# Mutations in a minibinder against PasA

The target is the PasA protein from Gammaproteobacteria.

Target sequence: MSKHRNPYPSRTNQKLYFARLQLDLISSALASPDDFDSEPRALGAREAAIWHLHAGLGALFQELSKFYKVQPAVRSAKALQEAMALRQQRSPEAEIILGLGEDPFSWVSRLKALIAACYEPVELPEMQFDDESPARIAIPLVMTEQDQPLSTIDLDGLQEIHRELTAIIRYFRAELVEF

Starting binder sequence: SLVAEFLAVVRRLKRKGFNVRLIMPSLMRNFLNAAKSDGQPLSPEEIKELEREVEEILNMTDEELAKLD

Modelled complex:
């Protein structure tokens, strides 16, 4: 019989695992292009993967909230920094994540943009889901390279974010143990 | 260039009052990985030169930094 009193490290790992499961679903859907619903399945799994990656970073900050004795636990770098600033303290981890967010090409900035896009209507090539017929192959309008929609963000980009999130979690945890 | 864009980010962080020395290992890792993925990995010599350029920025006064684009 076991009992867990501190769920945050386990929840962080669980979110990374859930994200990997969704990345696998994207890969599987793209490998079955003849299925009438392969593209909607890939798009749905992509948004789920993005959410799990975002939630994984949030779970990390809940884990850090416990370490820094911030109550209630917060779910973002900004919230952790603000809470600790009230005590005239700084979180190195929050500063690192916020600093990466200032680089528009960082994995942090890319993840933030992907999450924001999940709340917006699809405004790129008309994709139709007809109630009376199978899902149709969406045929995008003519596009330039600089107009590439979020639906063209490939699996490799999300796998990179997953790798970078995994690496920074390990890095932060190692720094906490070192002292 | 990739290096020029990276140095612009470093200058921006310093102007905003971030502890850039704290952030640099993570920032450099992200940059080096992105350069490798873009088919332009930096040699050890190029990395050492980049580190010198970063250190130069970190040692600038606010006035010196304001003169740069």
């Amino acid at each position: 019989m076991s009992k867990h009193r501190n769920p945050y490290p386990s929840r962080t790992n669980q979110k990374l695992y859930f994200a990997r499961l969704q990345l696998d679903l994207i890969s599987s859907a793209l490998a079955s292009p003849d299925d009438f619903d392969s593209e909607p399945r890939a798009l749905g799994a992509r948004e789920a993967a993005i959410w799990h990656l975002h939630a994984g970073l949030g779970a990390l900050f809940q884990e850090l909230s416990k370490f820094y004795k911030v109550q209630p636990a917060v779910r973002s770098a900004k919230a952790l920094q603000e809470a600790m600033a009230l005590r005239q303290q700084r979180s190195p981890e929050a500063e690192i994540i916020l600093g990466l967010g200032e680089d528009p090409f960082s994995w942090v900035s890319r993840l933030k943009a992907l999450i924001a896009a999940c709340y917006e209507p699809v405004e790129l090539p008309e994709m139709q889901f007809d109630d009376e017929s199978p899902a149709r192959i969406a045929i995008p309008l003519v596009m330039t390279e600089q107009d590439q929609p979020l639906s063209t963000i490939d699996l490799d980009g999300l796998q990179e974010i997953h790798r970078e999130l995994t690496a920074i979690i390990r890095y932060f945890r190692a720094e906490l143990v070192e002292f | 260039s990739l290096v020029a864009e990276f140095l612009a980010v470093v200058r921006r962080l310093k102007r905003k009052g971030f502890n850039v020395r704290l952030i640099m290992p993570s920032l450099m890792r992200n940059f080096l990985n992105a350069a490798k993925s873009d088919g332009q990995p930096l040699s050890p010599e190029e990395i050492k030169e980049l580190e010198r350029e970063v250190e130069e920025i970190l040692n600038m006064t606010d006035e010196e930094l304001a003169k740069l684009d």

Every structure and binding outcome here comes from computation rather than experiment.

## Leu22Val

What happens when Leu22, in the binder's second helix, becomes valine?

Result: Leu22Val is predicted to bind far more weakly, so the starting design remains the parent sequence. Leu22 rests against target Pro92, Glu95 and Ile96, whereas the mutant cannot be placed reliably on PasA. Valine may be too short to reach this patch.

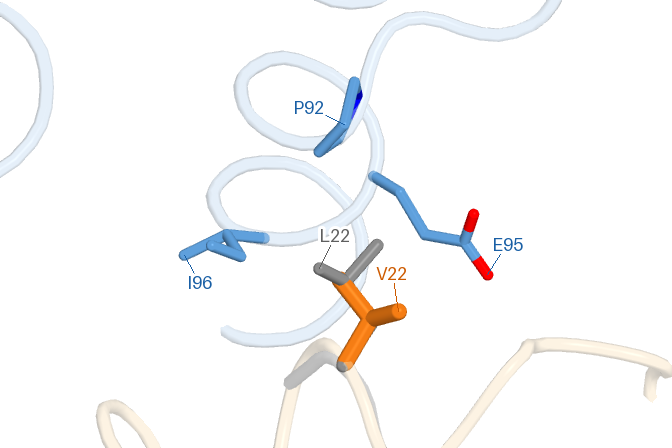
Leu22Val beside target Pro92, Glu95 and Ile96, with the old side chain gray, the new one orange and target residues blue. Only one of the repeated predictions is pictured each time, with dashes for its possible hydrogen bonds; a bond that most other predictions lack is treated as absent in the text.

## Leu13Lys

How does lysine fare in place of Leu13, in the binder's first helix?

Result: Predicted binding is much weaker with Leu13Lys, and the mutation is dropped. Leu13 lies against target Gly99 and Glu102, while the mutant has no dependable modelled position. Glycine leaves the target's helical backbone exposed, and covering it with a charged side chain is probably costly.

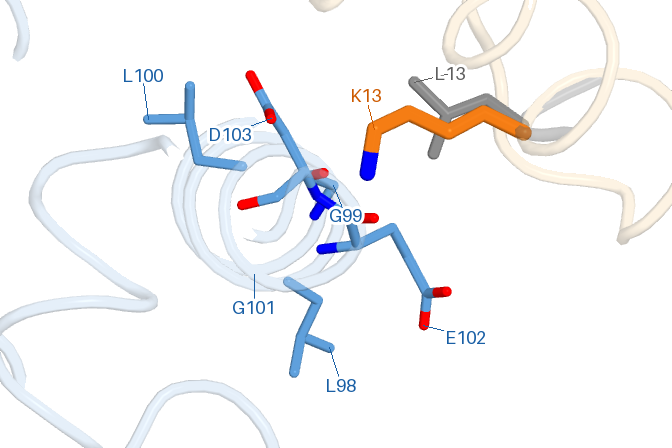
Leu13Lys overlaid on the parent's pose, near target Gly99 and Glu102.

## Ser37Arg

What does arginine do in place of Ser37, in the binder's second helix?

Result: The Ser37Arg mutant is predicted to bind more tightly and becomes the parent sequence. Serine only grazes target Glu160, but the longer, positive arginine lies against it and forms a salt bridge. That pairing seems to outweigh any repulsion from nearby target Arg110.

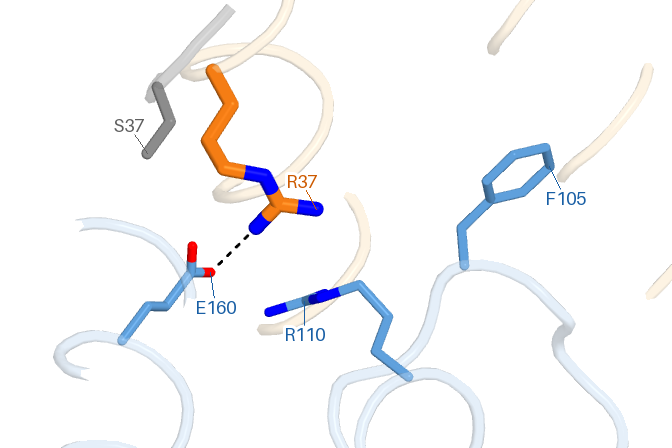
Ser37Arg with target Phe105, Arg110 and Glu160.

## Ser26Val

Does replacing Ser26 with valine, in the same binder helix, make a difference?

Result: Ser26Val leaves predicted binding about the same and is not kept. Like serine, valine contacts target Leu100. Elsewhere, contacts with target Pro104 and Phe105 appear, while a salt bridge to Glu102 and a contact with Gly99 disappear.

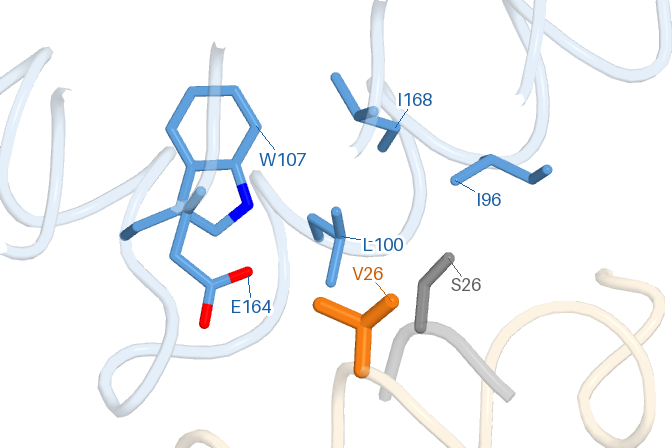
Ser26Val with target Ile96, Leu100 and Ile168.

## Ser26Phe

And what about phenylalanine at binder position 26?

Result: Ser26Phe is predicted to bind far more tightly and joins Ser37Arg in the parent sequence. Where serine meets only target Leu100, the ring also reaches Ile96, Ile168 and Tyr171. It probably fills a hydrophobic hollow that serine and valine cannot span, shielding it from water. Among other shifts, binder Phe6 and Phe31 gain contact with target Phe105.

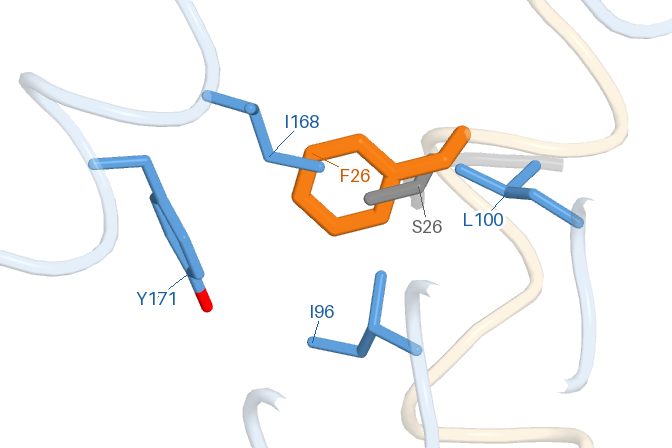
Ser26Phe with target Ile96, Leu100, Ile168 and Tyr171.

## Val9Tyr

What follows when Val9, in the binder's first helix, becomes tyrosine?

Result: With Val9Tyr the binder is predicted to bind much more weakly, so valine stays. Valine touches Asp103 and Pro104 in a target loop, and tyrosine keeps only Pro104. Although new contacts form along the second helix, binder Leu2, Glu5 and Phe6 all lose target Phe105, suggesting that the bulky ring pushes the first helix off the loop.

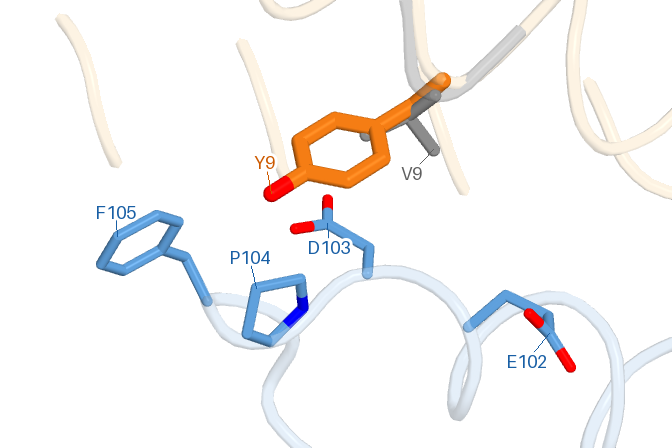
Val9Tyr with target Asp103, Pro104 and Phe105.

## Leu27Met

How does methionine compare with Leu27 in the binder's second helix?

Result: Tighter binding is predicted for Leu27Met, which is carried forward. Both side chains lie against target Asp103. Binder Ile23 gains target Leu100, while a contact with target Phe105 and a hydrogen bond to Trp107 are lost. Flexible methionine may settle more easily here, but the contacts do not clearly explain the gain.

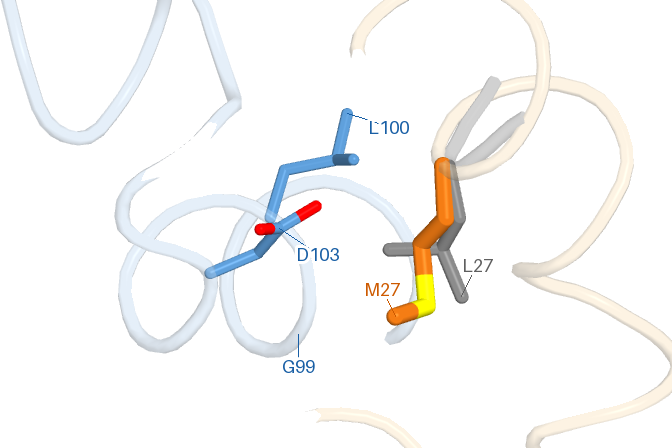
Leu27Met with target Gly99, Leu100 and Asp103.

## Met24Ile

What is the effect of isoleucine in place of Met24, also in the binder's second helix?

Result: Met24Ile is predicted to bind about as tightly as the parent sequence and is set aside. Neither side chain makes lasting contact with PasA, which probably explains the tolerance.

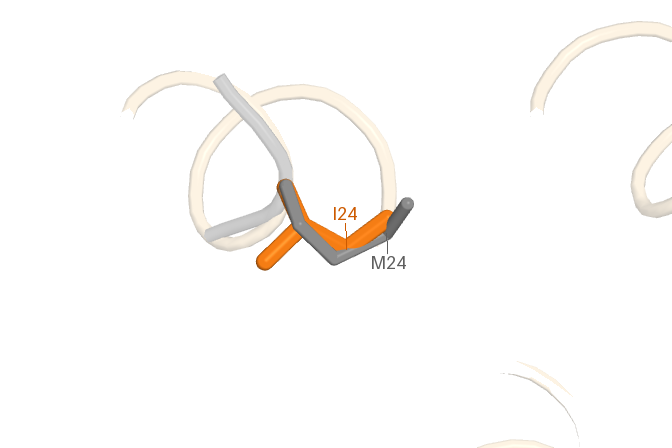
Met24Ile, with no target residue near enough to draw.

## Phe31Met

What if Phe31, further along that binder helix, becomes methionine?

Result: Phe31Met is predicted to bind far more weakly and is discarded. Phe31 sits against target Phe105, whereas methionine finds no stable partner. The likely cost is the loss of packing between aromatic rings, which contacts gained elsewhere do not appear to repay.

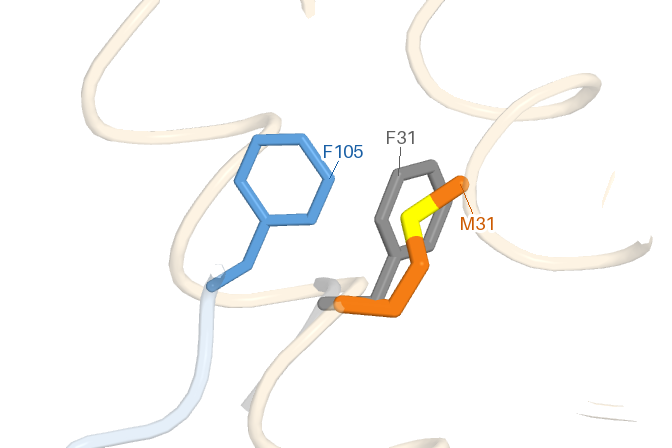
Phe31Met with target Phe105.

## Phe31Tyr

How does tyrosine fare at the same binder position?

Result: Predicted binding is essentially unchanged by Phe31Tyr, and the parent sequence keeps phenylalanine. Tyrosine preserves the contact with target Phe105. Set beside the methionine mutant, this suggests that the aromatic ring matters and an added hydroxyl does little.

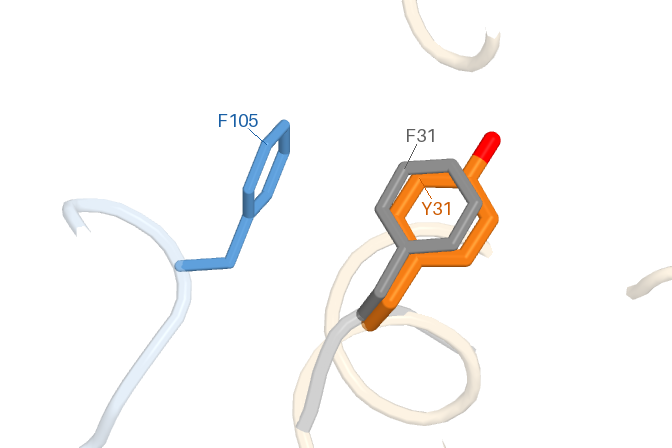
Phe31Tyr with target Phe105.

## Asn33Leu

Does it matter if Asn33, in the binder's second helix, becomes leucine?

Result: Asn33Leu makes little difference to predicted binding and is not adopted. Both residues merely brush target Glu160 and Glu164, so leucine presumably finds little surface to bury.

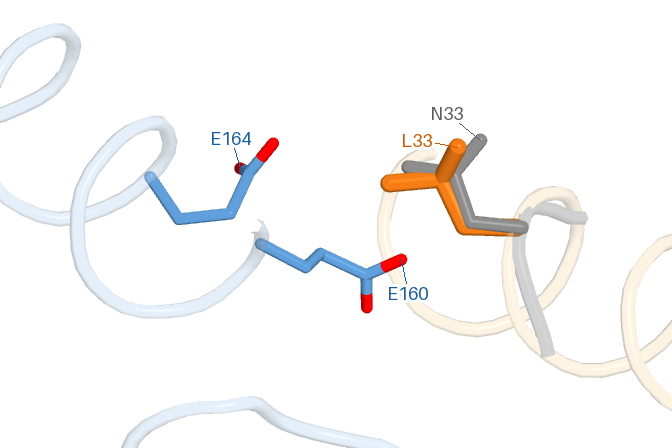
Asn33Leu with target Glu160 and Glu164.

## Asn30Asp

What does a negative charge do at position 30 of that binder helix?

Result: Asn30Asp is predicted to bind much like the parent sequence, which stays as it is. Aspartate keeps asparagine's contact with target Ser106 and adds a hydrogen bond to the Trp107 backbone. It also sits near the negative target Glu164, so attraction and repulsion may cancel.

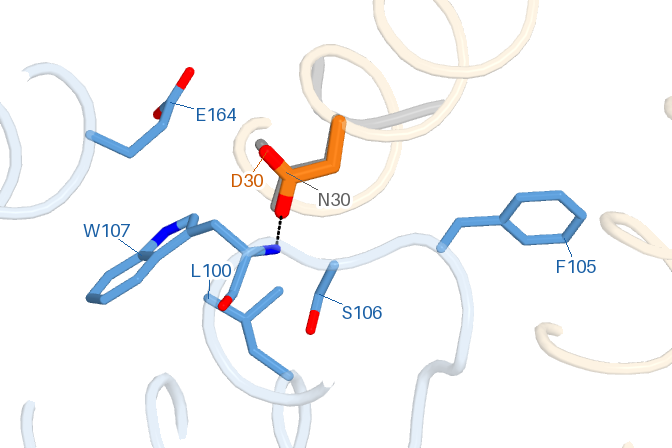
Asn30Asp with target Ser106, Trp107 and Glu164.

## Leu22Met

How does the binder respond to methionine at position 22?

Result: Modelled binding holds steady with Leu22Met, and leucine is retained. Methionine touches the same target residues, Pro92, Glu95 and Ile96. This fits the idea that the patch needs a nonpolar side chain with more reach than valine.

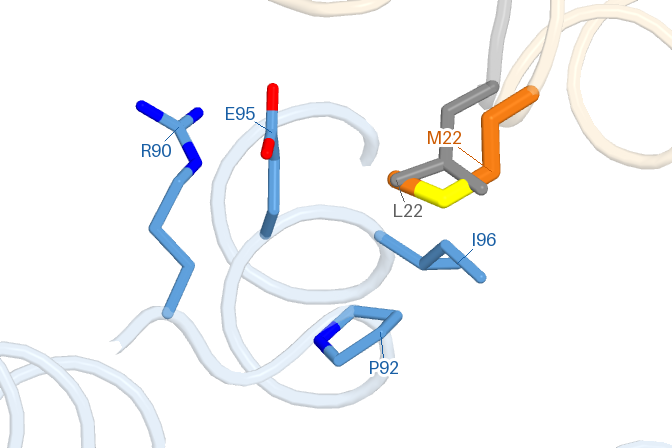
Leu22Met with target Pro92, Glu95 and Ile96.

## Phe26Trp

What comes of enlarging binder Phe26 to tryptophan?

Result: Phe26Trp is predicted to bind about equally well and is not carried forward. Both rings contact target Ile96, Leu100, Ile168 and Tyr171. The hollow seems to accept the larger ring without rewarding it.

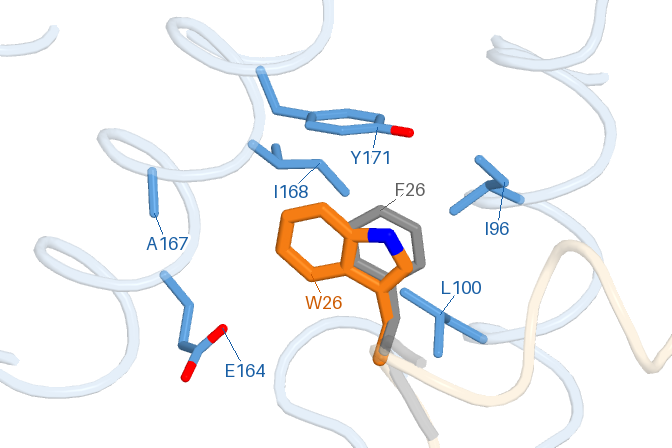
Phe26Trp with target Ile96, Leu100, Ile168 and Tyr171.

## Glu5Lys

What does reversing the charge of Glu5, in the binder's first helix, do?

Result: No real change in binding is predicted for Glu5Lys, so glutamate stays. Either residue leans on target Phe105, probably through the carbon stretch of its side chain, which would make the sign of the charge unimportant.

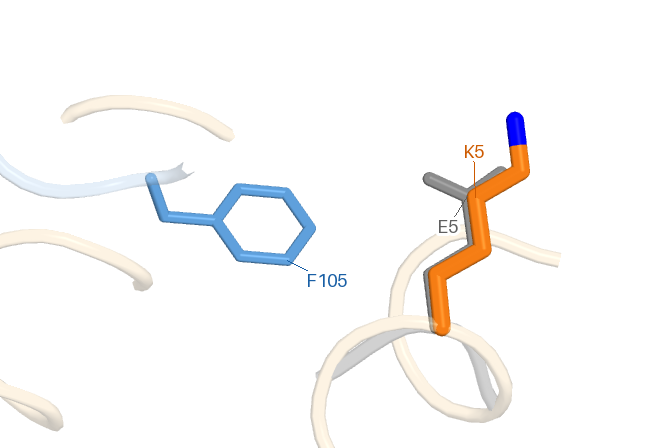
Glu5Lys with target Phe105.

## Leu2Met

And if Leu2, at the start of that binder helix, becomes methionine?

Result: Leu2Met comes out level with the parent sequence in predicted binding and is left out. Methionine meets target Phe105 more fully than leucine does, but binder Val9 loses its contact with that ring, perhaps an even trade.

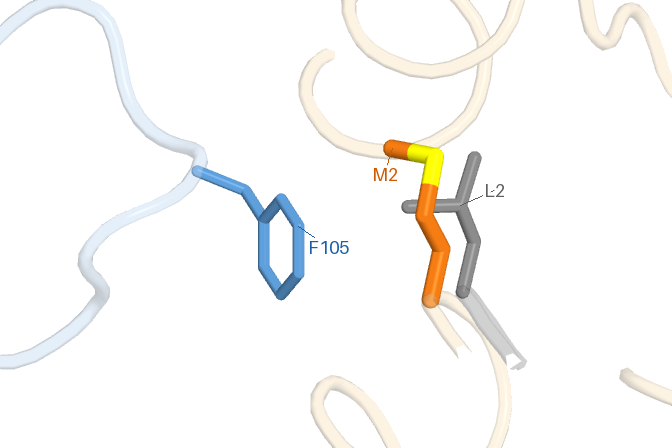
Leu2Met with target Phe105.

## Phe26Ala

How does alanine compare with phenylalanine at binder position 26?

Result: Phe26Ala is predicted to bind more weakly, so phenylalanine remains. Alanine keeps target Leu100 but loses Ile96, Ile168 and Tyr171, consistent with a hollow that small side chains leave unfilled.

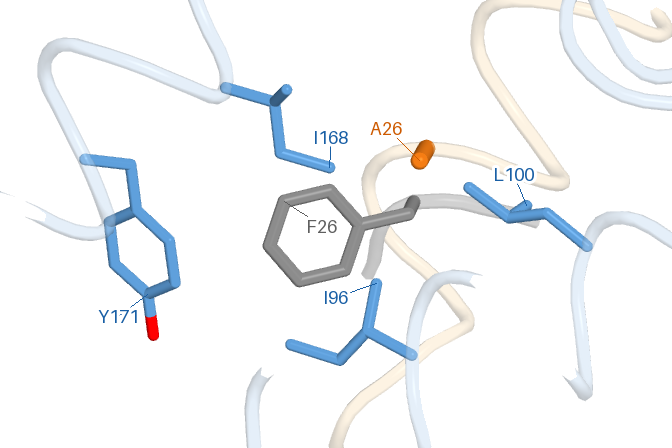
Phe26Ala with target Ile96, Leu100, Ile168 and Tyr171.

## What does PasA want from a binder?

The best design overall carries Ser26Phe/Leu27Met/Ser37Arg. It is predicted to bind far more tightly than the start, and its interface is modelled with confidence.

Final binder sequence: SLVAEFLAVVRRLKRKGFNVRLIMPFMMRNFLNAAKRDGQPLSPEEIKELEREVEEILNMTDEELAKLD

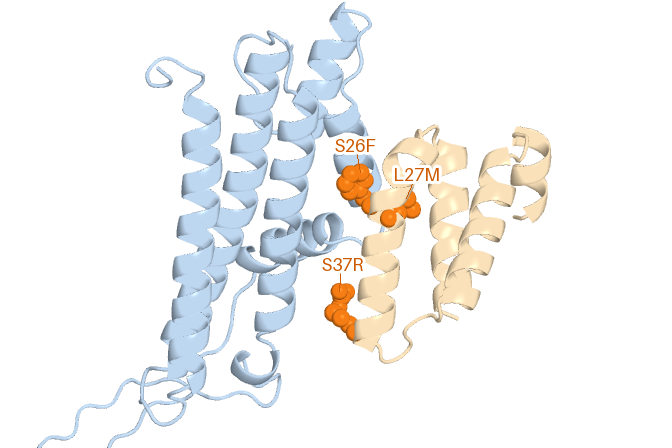
The whole complex, with the target pale blue, the binder pale orange and the Ser26Phe/Leu27Met/Ser37Arg side chains as orange spheres.

The predictions favor aromatic rings at two binder positions: phenylalanine or tryptophan at 26, against target Ile96, Leu100, Ile168 and Tyr171, and phenylalanine or tyrosine at 31, against target Phe105. Around these they favor compact valine at 9, leucine at 13, leucine or methionine at 22, and methionine at 27.

They also favor arginine at binder position 37, paired with target Glu160. Binder Lys16 and Arg29 form further modelled salt bridges with target Glu102 and Glu164, respectively, though no mutant tests them. Binder positions 2, 5, 24, 30 and 33 each tolerate the one substitution tried.

The changes to avoid in the binder, according to the predictions, are a bulky ring at 9, a charge such as lysine's at 13, a short side chain at 22 or 26, and loss of the ring at 31.